Side-chain substitutions in a minibinder against a Planctomycetota isomerase

The site on 1-(5-phosphoribosyl)-5-[(5-phosphoribosylamino)methylideneamino] imidazole-4-carboxamide isomerase from Planctomycetota posed a problem of mixed chemistry. Its helices presented valine, alanine and phenylalanine beside glutamates and a lysine, while an adjoining loop offered polar backbone groups. A 72-residue minibinder had to cover nonpolar surface and accommodate these neighbours. All structures and binding effects described here were computed from modelled complexes, not measured.

Target sequence: MDILPAIDLIDGKCVRLVQGRYDRQITYKDDPTAQAAAFVAAGARWLHVVDLEGAKAGRPVNTPAVAAIARQFPELNIELGGGIRNEEAIVAMLEAGVTRLILGSSAVKDFEWFSRMAQSYPFRLVLGLDARGAKVATDGWLQQGGLDLFEFAEQAADLPIAAIVYTDISKDGMLAGPNLERTARLVQAVNRPVVAAGGVTTVEDVFNLKSIGAAGAIIGRALYEGSITLEEALVAAG

Starting binder sequence: MKEYVFKVGNEIIILRTNGDEEEARKVLLAILKAKREVEKDPDKKEELKELLKELKKSGVSIESENGKFKVV

Predicted structure:
């Protein structure tokens, strides 16, 4: 199982939003490349990067920081989300050295377009599924329609996508463990790699995600606050 | 006696035990957790030393490929 340490970007810095609020930020590191270096030294093969300004603006904003990481660590796999809403952004981020691109709101709002992009860039796109309960959320989690999480995931799994990243909004940044039940149901429902996000805190959380067949685990706050080390997470993932 | 090899950052750790790979992994993780706790609270060094003594009595050995795994 892959471990993906998280870097969230605002103003070219590593941050965390408290409960997803842009007016409540914690800065963890001024230099994202230095943070990536620390993760690579611990054994990381993946980064999970979110351009938070890009997500808000609907276009890539922190591209220079992402490109710098990719240049310094050419063997590092980078998944990037935030503000990827057209083909020009897809091409630009792939050219910057990003391995795969997470599309969330844009995929939910225009599934026909997402389908065409997945076919044009096979196994380079990731479906980002942010959910509250069993309902998909969009627009920075401010919108929640009637779209069922499992029905949408099954529909997308027929496309040549690299993975599905599932975020339980209620678990994100809470240091309270992942949603094992819904993650396990997604793993059983789709024939694509499922990556769990939100609440991964302990070695036991990593073991539990591995045991249910998750392809990866994204770890954010717990790494920065020392609840688990990346070395411990990588050993646990096997 | 079986030998299990783990990569921990830049180090190669060799763990010898009669258990399976998952038991060896859990032993290594217990040691890594105990080391992290000592870094936060040096007074816990004696607890880590006792853990290592109990593992040695049970027939578990651990070493670093590039030298000794520093536990203290």
């Amino acid at each position: 199982m892959d471990i993906l340490p998280a870097i969230d970007l605002i103003d070219g810095k590593c941050v965390r939003l408290v409960q997803g609020r842009y007016d409540r930020q914690i800065t963890y590191k001024d230099d994202p490349t230095a943070q990536a270096a620390a993760f690579v030294a611990a054994g990381a093969r993946w980064l999970h990067v979110v351009d938070l300004e890009g997500a808000k603006a609907g276009r890539p904003v922190n591209t220079p920081a992402v490109a710098a990481i990719a240049r310094q660590f050419p063997e590092l796999n980078i998944e990037l989300g935030g503000g990827i809403r057209n083909e020009e952004a897809i091409v630009a981020m792939l050219e910057a050295g990003v391995t795969r691109l997470i599309l969330g709101s844009s995929a939910v709002k225009d599934f026909e377009w997402f389908s065409r992009m997945a076919q044009s860039y096979p196994f380079r796109l990731v479906l980002g599924l942010d959910a509250r309960g069993a309902k998909v959320a969009t627009d920075g989690w401010l919108q929640q329609g009637g779209l069922d999480l499992f029905e949408f995931a099954e529909q997308a799994a027929d496309l040549p996508i690299a993975a599905i990243v599932y975020t339980d909004i209620s678990k994100d940044g809470m240091l309270a463990g992942p949603n094992l039940e819904r993650t396990a149901r997604l793993v059983q429902a789709v024939n694509r790699p499922v990556v769990a996000a939100g609440g991964v805190t302990t070695v036991e959380d990593v073991f539990n995600l591995k045991s249910i067949g998750a392809a990866g685990a994204i770890i954010g706050r717990a790494l920065y606050e020392g609840s688990i080390t990346l070395e411990e997470a990588l050993v646990a993932a096997g | 006696m079986k030998e299990y090899v783990f990569k921990v950052g830049n180090e190669i750790i060799i763990l010898r035990t009669n258990g399976d790979e998952e038991e060896a992994r859990k032993v290594l993780l217990a040691i890594l957790k105990a080391k992290r706790e000592v870094e936060k609270d040096p007074d816990k060094k004696e607890e880590l030393k006792e853990l290592l003594k109990e593992l040695k009595k049970s027939g578990v050995s651990i070493e670093s490929e590039n030298g000794k795994f520093k536990v203290v």

The binder initially met the target mainly through its first helix. Binder R25, K26, L28 and L29 lay against the nonpolar patch, L32 and R36 met target E232, and binder K40 reached the loop. From the binder's first strand, V8 touched target E231. Each candidate was made from, and compared with, the best design so far, termed the parent sequence.

The first candidate, E11→D with K40→Q, was computed to be positive for binding. Position 11, in the binder's second strand, had no lasting target contact with either side chain, and Q40 kept the lysine's hydrogen bond to the backbone of target G226. Elsewhere, binder R36 gained packing against target I228, while binder R25 and K26 lost theirs against target A236 and F207, respectively. These shifts did not clearly explain the gain. Both substitutions entered the parent sequence.

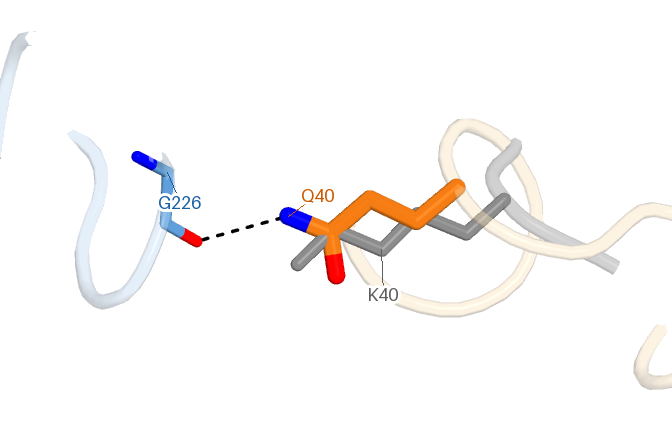
Binder K40→Q beside target G226, with the old side chain in gray, the new one in orange and the target in blue. In every panel, a dashed line is a polar contact in that particular model; the text follows the consensus of the predictions, so the two can differ.

With L29→K and Q40→R, predicted binding moved sharply downward. Binder L29 had nestled among target V203, F207, E232, V235 and A236, and the candidate could not be placed reliably. Putting a charge into that mostly nonpolar patch was probably costly, although replacing the glutamine beside target G226 may have contributed. Neither substitution was kept.

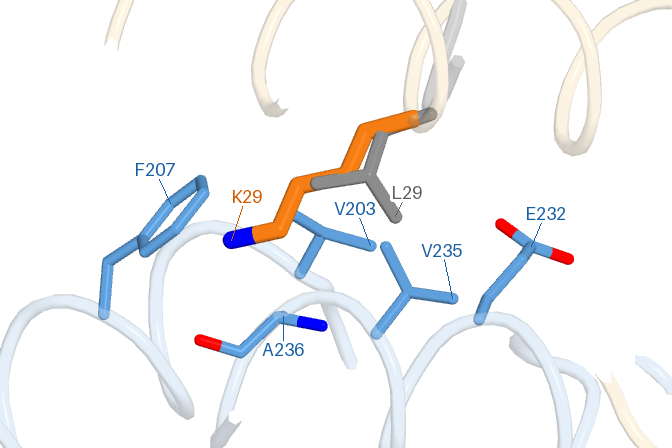
L29→K, overlaid on the parent's pose, with target V203, F207, E232, V235 and A236.

Following L29→G and K33→D, the binder was predicted to bind much more weakly, and the pair was discarded. No dependable arrangement emerged. Glycine removed the side chain covering the patch and may have loosened the helix. Binder K33 had only grazed target E232, but an aspartate there could have repelled it.

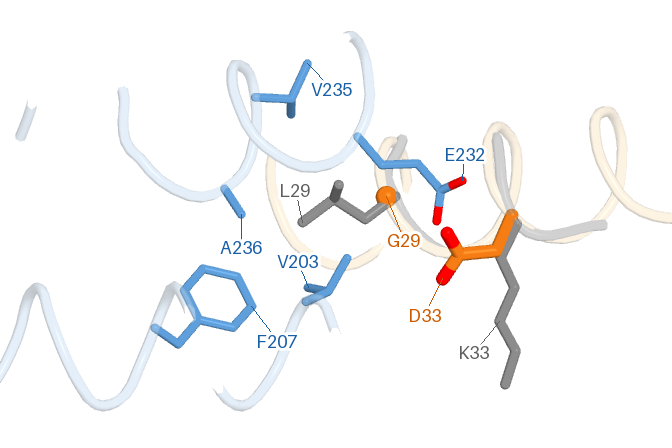
L29→G and K33→D, overlaid on the parent's pose, with target V203, F207, E232, V235 and A236.

Introduced together, R25→F and R36→G severely compromised the predicted affinity. Binder R25 had rested on target F207 and V235 and hydrogen-bonded to the V235 backbone. Binder R36 had formed a salt bridge with target E232, hydrogen-bonded to the G226 and S227 backbone, and lain against I228 and T229. Neither new side chain could supply those polar interactions, which may explain why the binder's position became uncertain. The parent sequence stood.

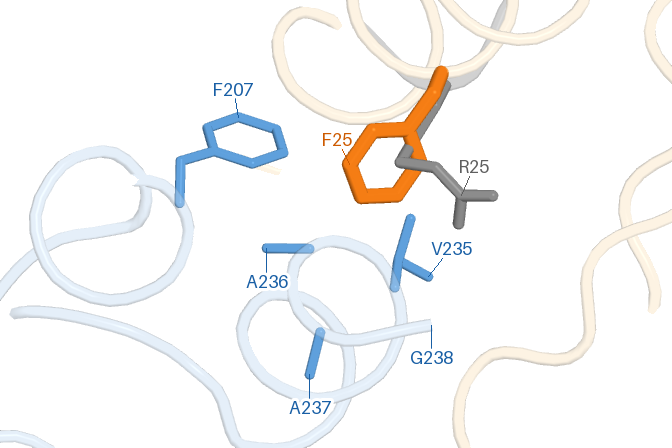
R25→F, overlaid on the parent's pose, with target F207, V235, A236, A237 and G238.

The computed effect of L29→A with R36→L was strongly negative for binding, so neither was retained. The complex could not be modelled with confidence. Alanine was presumably too short to fill the leucine's place, and leucine at binder position 36 offered no charge to pair with target E232.

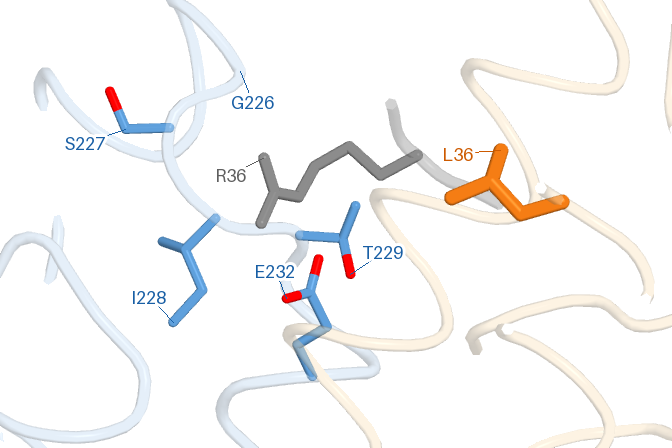
R36→L, overlaid on the parent's pose, with target G226, S227, I228, T229 and E232.

For G9→W with R25→T, predicted binding fell steeply, and the parent sequence remained. Binder G9, in a loop, had skimmed target A41, A42, G43 and E231. Tryptophan may have crowded that space or strained the loop, while threonine lacked the reach of arginine toward target F207. No trustworthy geometry was available to separate these possibilities.

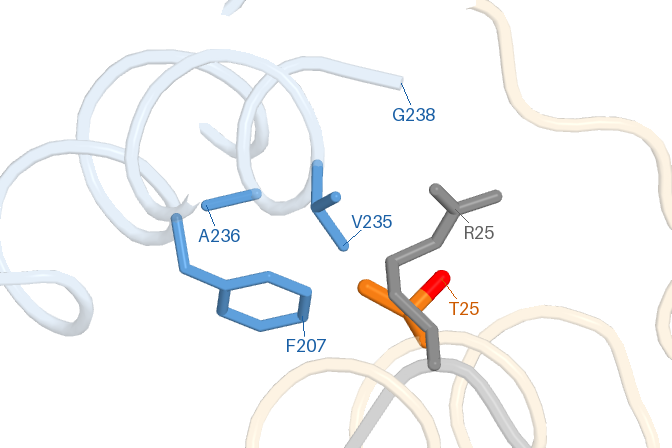
R25→T with target F207, V235, A236 and G238.

After K33→L and R36→Q, the binder was expected to bind far more weakly. Its placement was unresolved. Glutamine could still donate hydrogen bonds but could not replace the salt bridge, and the two substitutions together stripped positive charge from around target E232, a plausible cause. Both were dropped.

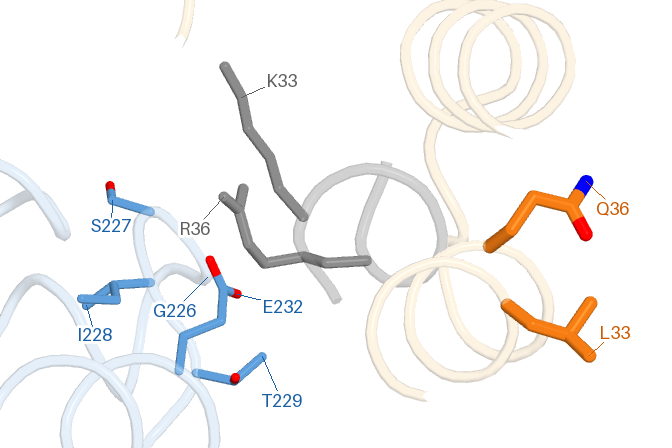
R36→Q and K33→L, overlaid on the parent's pose, with target G226 to T229 and E232.

The pair L29→I and R36→M greatly reduced the modelled affinity and was set aside. Again, no reliable complex emerged. Isoleucine preserved nonpolar character, but its branching near the backbone may have fitted the patch or the helix less well. Methionine kept much of the arginine's length without its charge, which could alone have accounted for the loss.

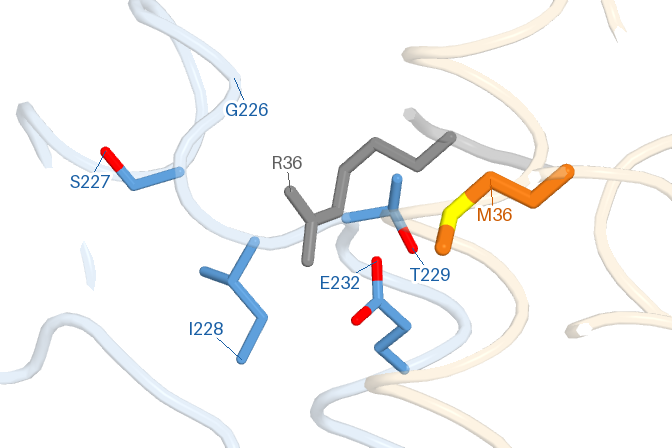
R36→M, overlaid on the parent's pose, with target G226 to T229 and E232.

Computed against the parent sequence, I14→T with K68→L was essentially flat for binding. Binder position 14, in the second strand, and position 68, in a loop, made no persistent target contact before or after, consistent with that result. The substitutions were not carried forward.

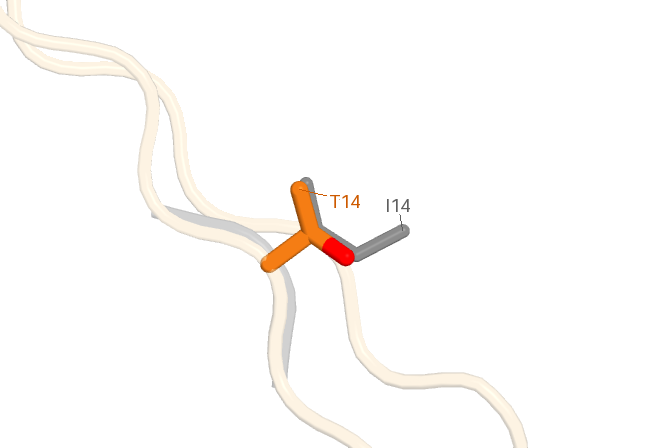
I14→T, with no target residue near enough to be drawn.

With K7→Q and L29→Y, predicted binding dropped far below that of the parent sequence, which was retained. Binder K7, in the first strand, had only brushed target V235, whereas binder L29 had been central to the patch. A bulky ring bearing a hydroxyl therefore seemed the likelier cause, though the candidate's uncertain placement left this unconfirmed.

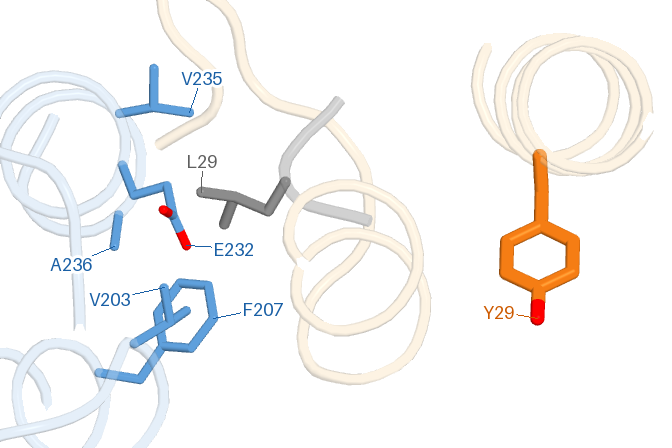
L29→Y, overlaid on the parent's pose, with target V203, F207, E232, V235 and A236.

Following N10→L and R25→N, the binder was predicted to bind much more weakly. In the binder's loop, L10 settled against target A41, which asparagine had scarcely reached, and binder R36 added packing with target S227. Binder N25 kept the hydrogen bond to the target V235 backbone but lost the packing against F207 and V235. This suggested that the arginine's long side chain was worth more than relief from the like charge of nearby target K210, although a penalty from binder L10 could not be excluded. The pair was rejected.

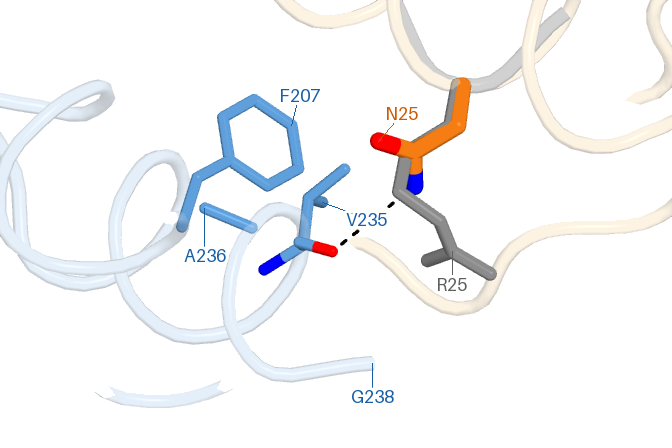
R25→N with target F207, V235, A236 and G238.

Introducing K33→H and R36→Y heavily compromised the predicted affinity, and neither was adopted. The binder found no well-defined position. Its new rings were probably poor substitutes for flexible, positively charged side chains near target E232, since tyrosine is neutral and histidine mostly so.

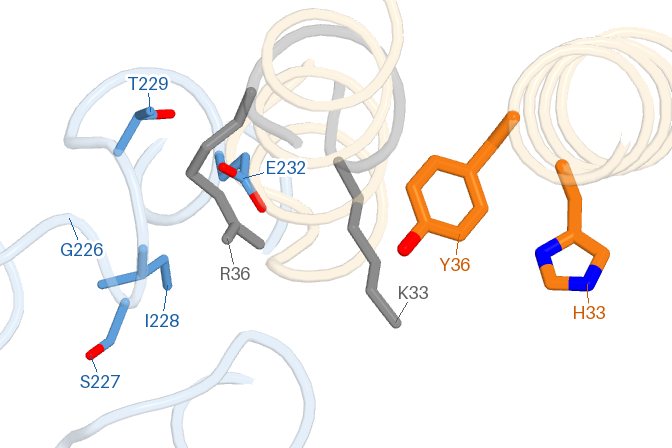
R36→Y and K33→H, overlaid on the parent's pose, with target G226 to T229 and E232.

The computed effect of L15→I with L55→I was positive for binding. Neither binder position, in the second strand and second helix respectively, steadily touched the target with either side chain. The contacts thus offered no explanation, although altered packing within the binder was conceivable. This candidate became the parent sequence.

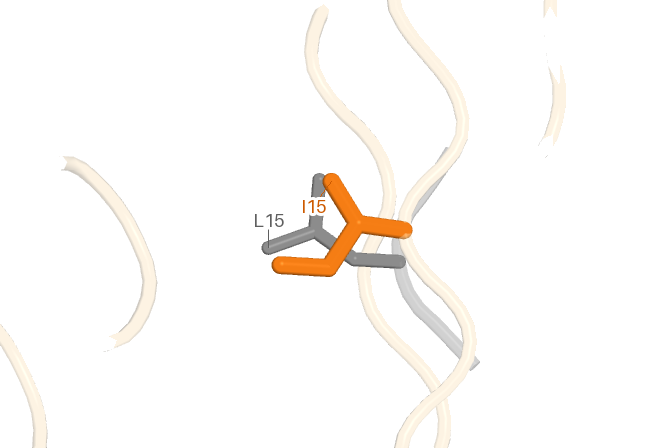
L15→I, with no target residue near enough to be drawn.

For G9→F with K33→N, predicted binding went steeply downward, leaving the parent sequence unchanged. No credible placement was obtained. Binder G9 had lain lightly against target A41, A42 and E231, where phenylalanine, like tryptophan, may have been too large. Asparagine also removed a positive charge near target E232.

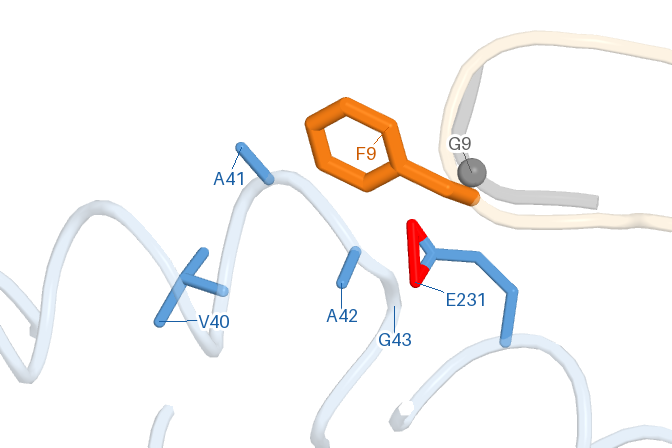
G9→F, overlaid on the parent's pose, with target V40, A41, A42, G43 and E231.

Following L29→F and R36→H, the binder was expected to bind far more weakly, and neither substitution was kept. Its orientation on the target remained uncertain. Phenylalanine, though nonpolar, may have been too bulky for the leucine's place among target V203, F207, E232, V235 and A236. Histidine, shorter than arginine and mostly uncharged, probably could not sustain the salt bridge with target E232 or the hydrogen bond to the S227 backbone.

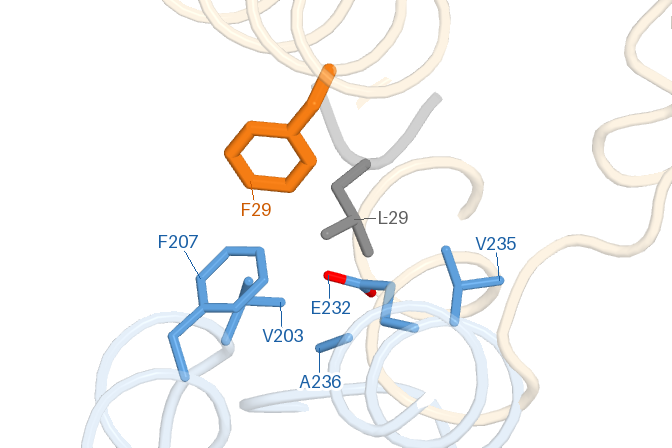
L29→F, overlaid on the parent's pose, with target V203, F207, E232, V235 and A236.

Introduced together, V5→K and I13→V improved the predicted affinity, and both were kept. These positions, in the binder's first and second strands, had no sustained target contact before or after. Binder R36 gained packing against target S227, so an indirect effect was possible, but neither substitution could be credited alone.

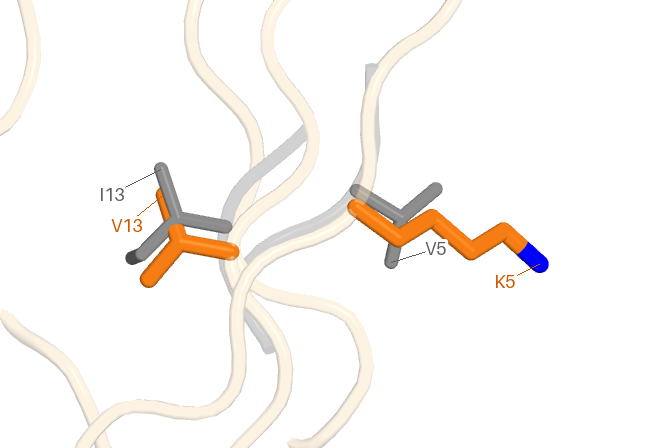
V5→K and I13→V, with no target residue near enough to be drawn.

That candidate was the best overall. It carried V5→K, E11→D, I13→V, L15→I, K40→Q and L55→I, had a confidently modelled interface, and was predicted to bind far better than the starting design.

Final binder sequence: MKEYKFKVGNDIVIIRTNGDEEEARKVLLAILKAKREVEQDPDKKEELKELLKEIKKSGVSIESENGKFKVV

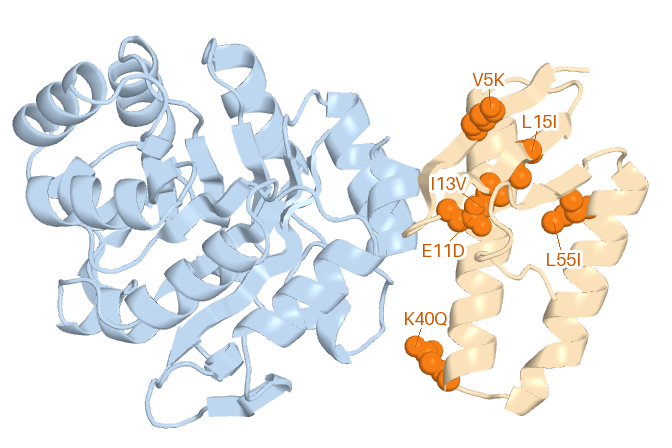
The final complex, with the target in pale blue, the binder in pale orange and side chains differing from the start as orange spheres.

Overall, the predictions favored a binder helix presenting leucine at position 29 to the patch of target V203, F207, V235 and A236, with an arginine on either side. Binder R25 supplied a long side chain across target F207 and V235, and binder R36 paired with target E232 while lying along the S227 to T229 loop. Nonpolar V8, L28 and L32 on the binder added packing against target E231, E232 and V235, and binder Q40 hydrogen-bonded to the target G226 backbone.

The predictions disfavored replacing binder R25, L29 or R36, or putting a large aromatic residue in place of binder G9. Every such candidate fared far worse, as did all those altering binder K33, although paired substitutions left individual contributions uncertain. Predicted gains came from preserving the central contacts and making mostly conservative substitutions at the edge of the interface or away from it.